Side-chain replacements in a minibinder for a DUF664 protein

The target was a DUF664 domain-containing protein from Phnomibacter, possibly a single domain of it. Its site was largely helical, with aromatic rings and histidines bordered by charged and polar residues. Every structure and binding outcome described here was computed rather than measured.

Target sequence: MPQPLTGDYAPFYQTYVSYCAAHETDALDTLCGSLAEMEQWLRQIPETQKDYAYAPGKWTVAQLLQHMADTERVFAYRALAIARGEQQPLPGFDENAWANEAPATHRSIAGLAEELLQLRQLTITLFQSISPAQMSNKGVASGQPITVNALAFIMVGHVRHHQRIYSERYC

Starting binder, 85 residues: SFEEKISEIVRELLKNRSEENIEKKKEEIKKVLSEDKGYDESKIEIQVVQLEDGLQVFGQNDGRPVFKAEIDNSGNVKVKEPDQL

Structure prediction before any mutation:
Amino acid sequence: MPQPLTGDYAPFYQTYVSYCAAHETDALDTLCGSLAEMEQWLRQIPETQKDYAYAPGKWTVAQLLQHMADTERVFAYRALAIARGEQQPLPGFDENAWANEAPATHRSIAGLAEELLQLRQLTITLFQSISPAQMSNKGVASGQPITVNALAFIMVGHVRHHQRIYSERYC
Amino acid sequence: SFEEKISEIVRELLKNRSEENIEKKKEEIKKVLSEDKGYDESKIEIQVVQLEDGLQVFGQNDGRPVFKAEIDNSGNVKVKEPDQL
């Protein structure tokens, strides 16, 4: 199913959709292609950066990776629920509050990278099971409309967004 | 601070949600982004989304995010830069 139209997601998500290239014209193919891209990037992140933040009050690299994993879980749940016909508004989440609750775990970069890669593999499995009709299902998250199809491109774009932040600020 | 300046503007938006005031506050935000972060005002786009329980204010520069602010009806503000989204 092709890239979403502006009515298929809240305006806030336009940035994530924009990180998908014009040639990425199918949701499932785009998710599948992103897995190799993610693996190449995440395996290059050194363990010595685990607790590095580029400025006071900014996330460490470990917090950044945990945020990406947490967000993948939330967006995958939204895709699942909306594909299943859920009409109830789905809640948002507080990214900073969740990142702050995570710091006590002191997780390794390798462990966080593996978690995120496993989550993307499960996301691909979920989207493989969703019918073409269900891909067009529209639900409500954070008070705004969103389609199952839009969530696929948003998930790819969200990882690319943070890959760019990592390259520009943490390197 | 950038966060304090954005928070003040967003609190004023909560008090007056008229289209005229929204456009005025968008211009004030662009000025803060130019002065504090060095963005080109002509490439900044600001979106204000009115919610049942508050406002969201989202900024982009040349298609890339530069901040997101959320305020509830009690006036509690959260300002996040791109690395926190």

The binder met the target through its strands and C-terminal tail. Each candidate was made from the current lead, initially the starting design, and compared with it.

The first candidate combined Gln84Arg and Leu85Asn in the tail. Gln84 had rested on target Asn96, while Leu85 had packed against target Phe12 and hydrogen-bonded through its backbone to Tyr16, His67 and His158. With both included, the binder was predicted to underperform the lead. No reliable pose emerged, though a polar asparagine would plausibly suit Phe12 less than leucine.

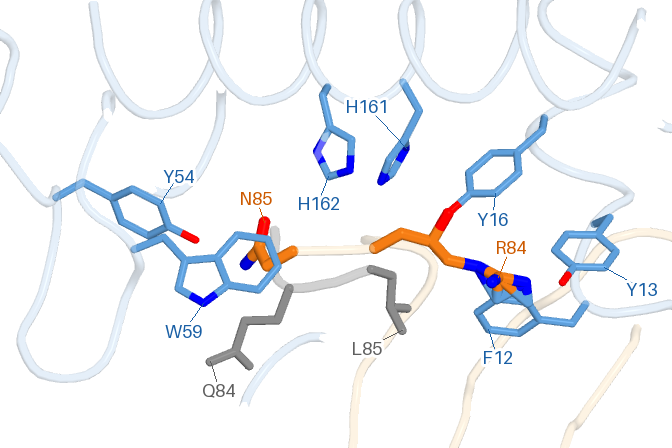
Leu85Asn and Gln84Arg near target Phe12, Tyr16 and Trp59, with old side chains gray, new ones orange and target residues blue. Here and below, any dashes link polar atoms that lie close in one sampled model; the text counts only contacts that most of the models share.

Arg64Lys altered a strand residue that formed a salt bridge with target Glu168 but lay near the like charge of target Arg164. The predicted call was no real difference, and the lead stayed. Lys64 only grazed target Thr15, so losing an attraction and a repulsion together may have evened out.

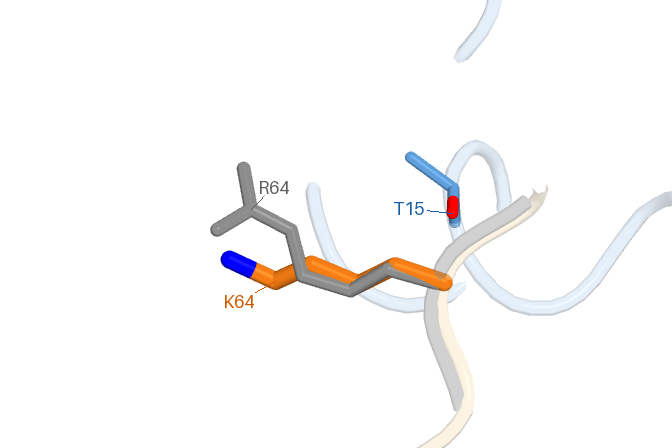
Arg64Lys beside target Thr15, with the old binder laid onto the new pose.

Lys78Asn and Leu85Arg came next, replacing a salt bridge partner of target Asp94 and the leucine on target Phe12. The substitutions reduced predicted affinity. The complex could not be modelled confidently, and either the missing charge pair or the missing leucine could have been responsible.

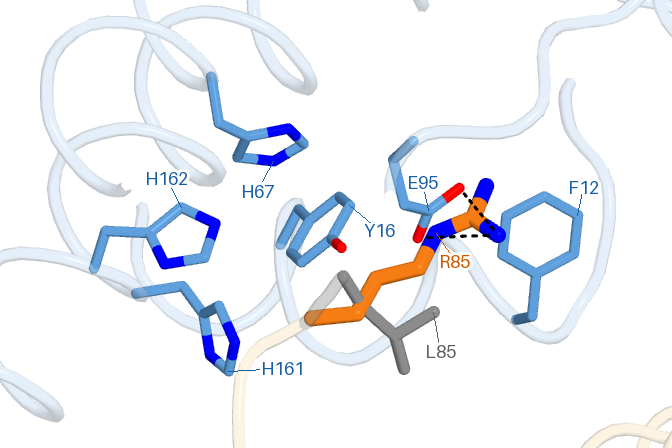
Leu85Arg among target Phe12, Tyr16, His67 and Glu95.

Phe58Met exchanged a strand residue whose ring lay against target Phe12. The change hurt predicted binding and left the pose uncertain. A flexible methionine probably could not reproduce the fit between two flat rings.

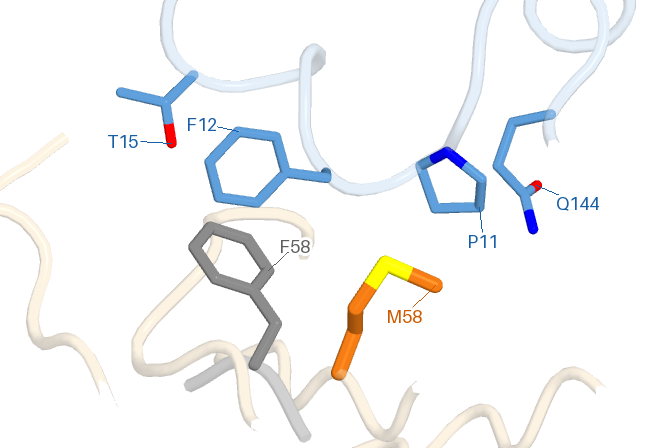
Phe58Met near target Pro11, Phe12 and Thr15.

Pro82Phe enlarged a tail residue whose backbone hydrogen-bonded to target His161. Swapped into the lead, it impaired predicted binding. No dependable pose resulted, but the ring may have been too bulky for a position so close to the target.

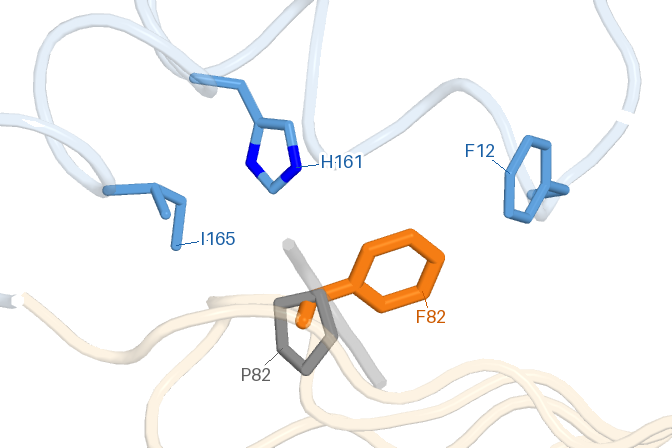
Pro82Phe near target Phe12, His161 and Ile165, with the variant laid onto the earlier design's pose.

Phe58Tyr and Gln84Phe changed the residues touching target Phe12 and Asn96, respectively. As long as both were present, the binder was expected to trail the lead. Without a trustworthy pose, the cost of the added hydroxyl could not be separated from that of the lost amide.

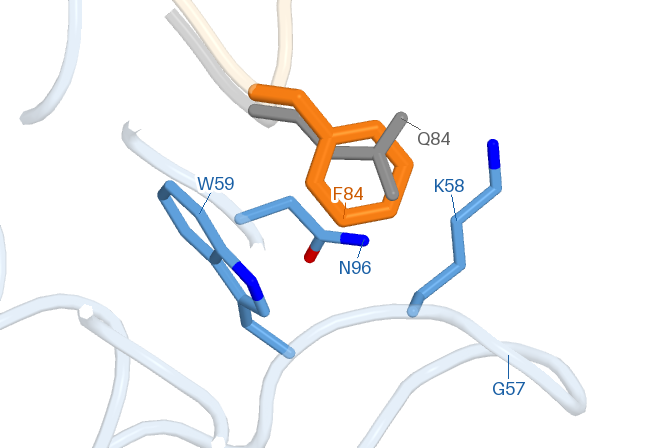
Gln84Phe beside target Lys58, Trp59 and Asn96.

Another candidate carried Gln60His, Lys68Gln, Asp83Glu and Leu85Met. Gln60 had hydrogen-bonded to target Thr15, and Lys68 and Leu85 had both touched target Phe12. Asp83 had engaged target Tyr54 by a hydrogen bond, Lys58 by a salt bridge and Ile165 by packing. The computed call was worse. The pose was unreliable, and no single replacement could be blamed.

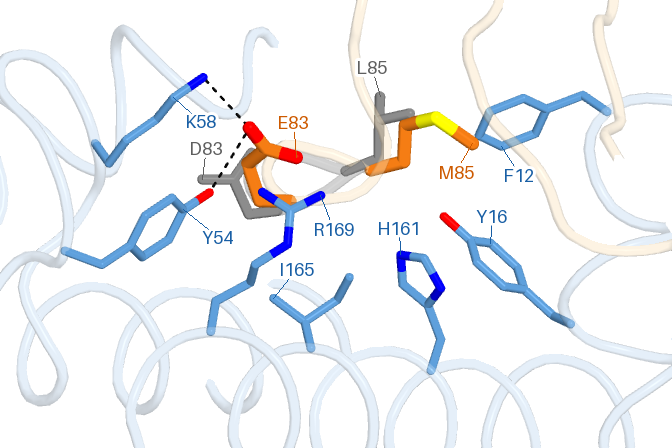
Leu85Met and Asp83Glu near target Phe12, Tyr54 and Lys58.

Gly63Val added a side chain where the binder brushed target Thr15 and Ser18, while Gln84Asn shortened the residue on target Asn96. These substitutions lowered predicted affinity and gave no convincing pose. Crowding by valine and the shorter reach of asparagine were both possible causes.

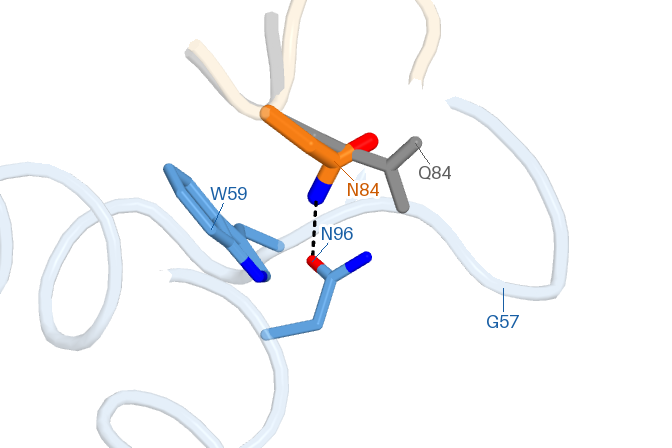
Gln84Asn beside target Gly57, Trp59 and Asn96.

Gln56Glu put a negative charge on a strand residue with no consistent target contact. The change helped predicted binding greatly, and this candidate became the current lead. Glu56 hydrogen-bonded to target Gln144, probably because a carboxylate is a stronger acceptor than an amide. Elsewhere, binder Pro65 reached target Phe12 and binder Gln84 hydrogen-bonded to Asn96, while binder Lys80 lost its salt bridge to Asp94.

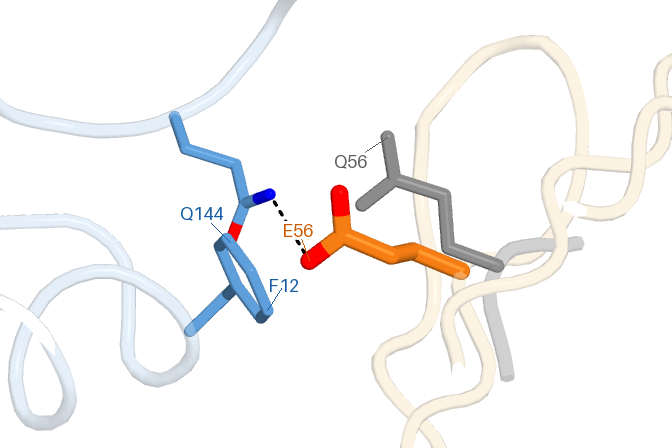
Gln56Glu with target Gln144 and Phe12.

Arg64Tyr and Pro65Ala followed. Arg64 had paired with target Glu168 while pressing against target Arg164, and Pro65 had touched target Phe12, Thr15 and His161. Swapped into the lead, the pair boosted predicted binding and was carried forward. Tyr64 packed against target Tyr19 and Arg164, plausibly turning a charge repulsion into a favorable ring contact. Ala65 stayed on Phe12 and Thr15 and added a backbone hydrogen bond to Thr15, perhaps using the amide hydrogen that proline lacks. Their individual contributions remained unknown.

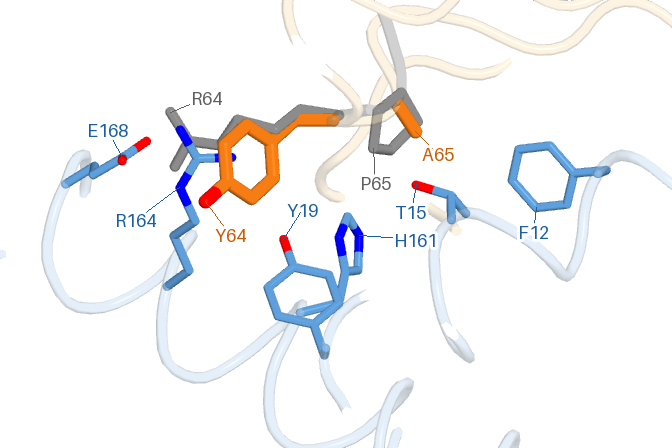
Pro65Ala and Arg64Tyr near target Thr15, Tyr19 and Arg164.

Phe58Leu, Tyr64Leu, Lys80Glu and Gln84Asp were tried together. Phe58 had covered target Pro11 and Phe12, Tyr64 had met Tyr19 and Arg164, Lys80 had paired with Glu95, and Gln84 had touched Trp59 and Asn96. With these included, the binder was predicted to fall far behind the lead. No credible pose appeared, but removing two rings and placing an acid near target Glu95 could all have contributed.

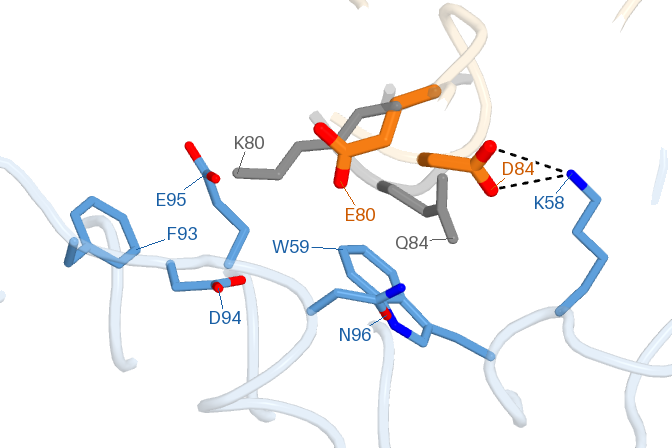
Gln84Asp and Lys80Glu near target Trp59, Asp94, Glu95 and Asn96.

The next candidate combined Tyr39Met, Gly63Thr, Lys80Tyr and Leu85Phe. Tyr39 and Gly63 had only skimmed target Arg169 and Thr15, respectively, Lys80 had paired with Glu95, and Leu85 had rested on Phe12. The predicted call was much worse. Met39 made no steady contact, Thr63 hydrogen-bonded to target Thr15 and Ser18, Tyr80 lay on Asn96, and Phe85 kept the leucine's contacts. However, binder Val49 left target Pro11, and binder Leu51 and Glu56 both left Gln144. These losses may have outweighed the gains.

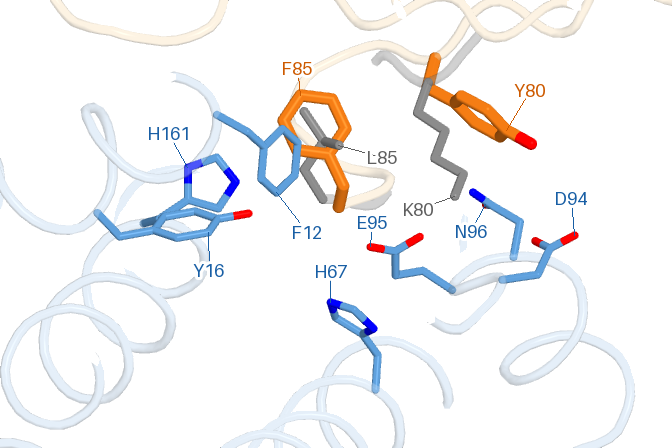
Leu85Phe and Lys80Tyr near target Phe12, Tyr16, Glu95 and Asn96.

Leu51Met changed a loop residue that leaned on target Gln144. The substitution reduced modelled affinity. Met51 still touched Gln144, but the hydrogen bond from binder Glu56 disappeared, suggesting that leucine helped position that pairing.

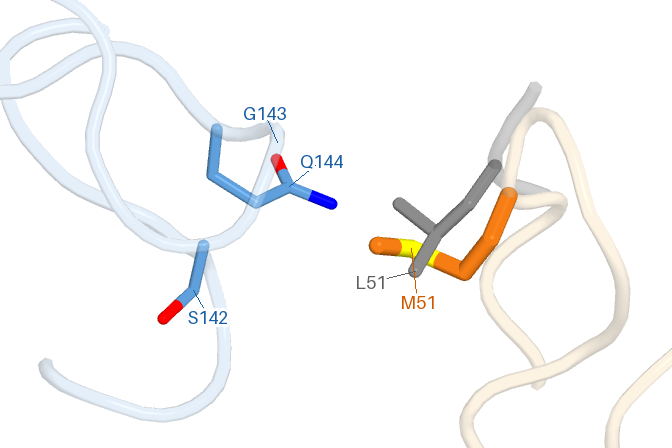
Leu51Met beside target Ser142, Gly143 and Gln144.

Pro82Val revisited the tail residue whose backbone bonded to target His161. The change was predicted to hurt binding. Val82 kept that bond and added packing on target Phe12 and His161, but binder Tyr64, Lys80 and Gln84 lost packing on Arg164, Glu95 and Asn96, respectively. As with phenylalanine, extra bulk here may have disturbed the fit.

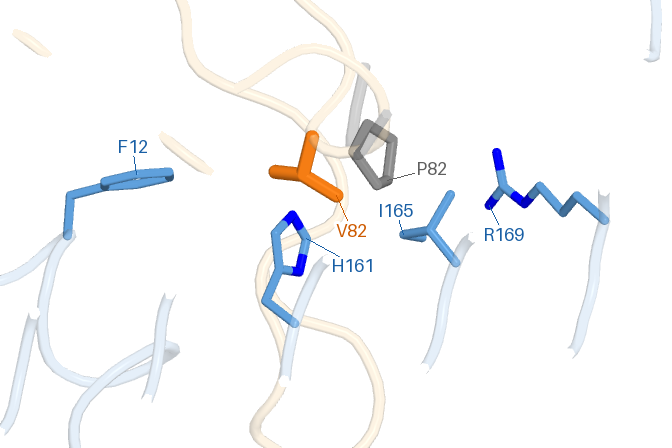
Pro82Val near target Phe12, His161 and Ile165.

Glu3Lys, Lys80Asn, Pro82Ala and Gln84Glu formed another candidate. Glu3, in the first helix, had no steady contact. Lys80 had paired with target Glu95, Pro82 had bonded to His161, and Gln84 had packed on Trp59 and hydrogen-bonded to Asn96. Swapped in together, they improved predicted binding and gave a new lead. Lys3 and Asn80 barely reached the target, while Ala82 and Glu84 preserved their predecessors' contacts. Binder Lys78 switched its salt bridge from target Asp94 to Glu95 and hydrogen-bonded to the Phe93 backbone. That rearrangement may have helped, although no one replacement could be credited.

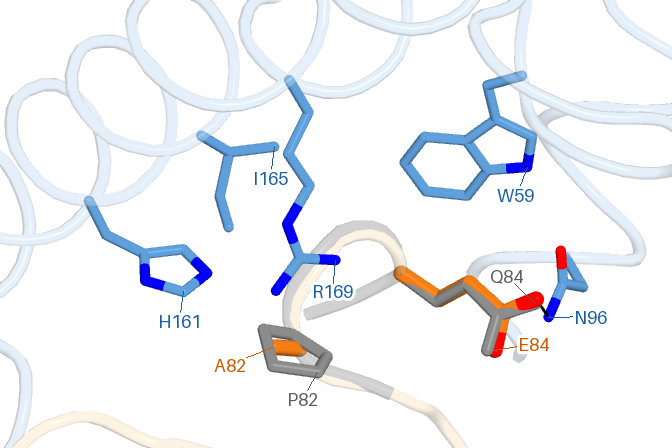
Gln84Glu and Pro82Ala near target Trp59, Asn96 and His161.

Gln47Met replaced a strand residue that lightly touched target Pro11. With it included, the binder was expected to track the lead closely, and it was not kept. Met47 made no lasting contact, consistent with a peripheral position.

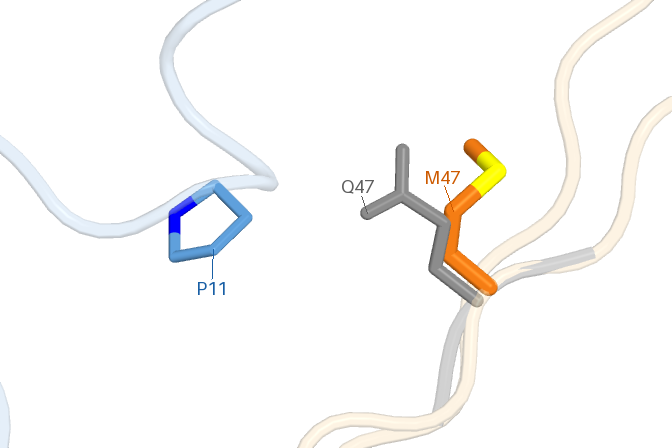
Gln47Met near target Pro11.

The best design overall carried Glu3Lys, Gln56Glu, Arg64Tyr, Pro65Ala, Lys80Asn, Pro82Ala and Gln84Glu. It was predicted to bind far better than the start, with a confidently modelled interface.

Final sequence: SFKEKISEIVRELLKNRSEENIEKKKEEIKKVLSEDKGYDESKIEIQVVQLEDGLEVFGQNDGYAVFKAEIDNSGNVKVNEADEL

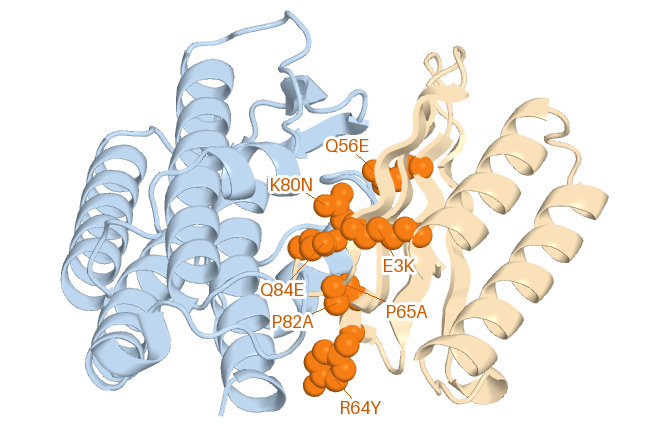
The final complex, with the target pale blue, the binder pale orange and side chains that differ from the start as orange spheres.

The predictions favored a binder that covered target Pro11 and Phe12 with nonpolar surface from Val49, Phe58, Ala65, Leu85 and the Lys68 side chain. The clearest single gain was an acid at binder position 56 facing target Gln144, with Leu51 alongside. Also favored, though introduced only in combinations, were tyrosine at 64 against target Tyr19 and Arg164, and small alanines at 65 and 82, whose backbones bonded to Thr15 and His161. The polar edge was served by binder Lys78 at target Glu95, Asp83 at Tyr54 and Lys58, and a long polar residue at 84 reaching Trp59 and Asn96.

The predictions argued against bulk at binder position 82, methionine at 51 or 58, and anything that broke the bond to target Gln144. Every candidate replacing Phe58 or Leu85 also fared worse, although Leu85 was never changed alone.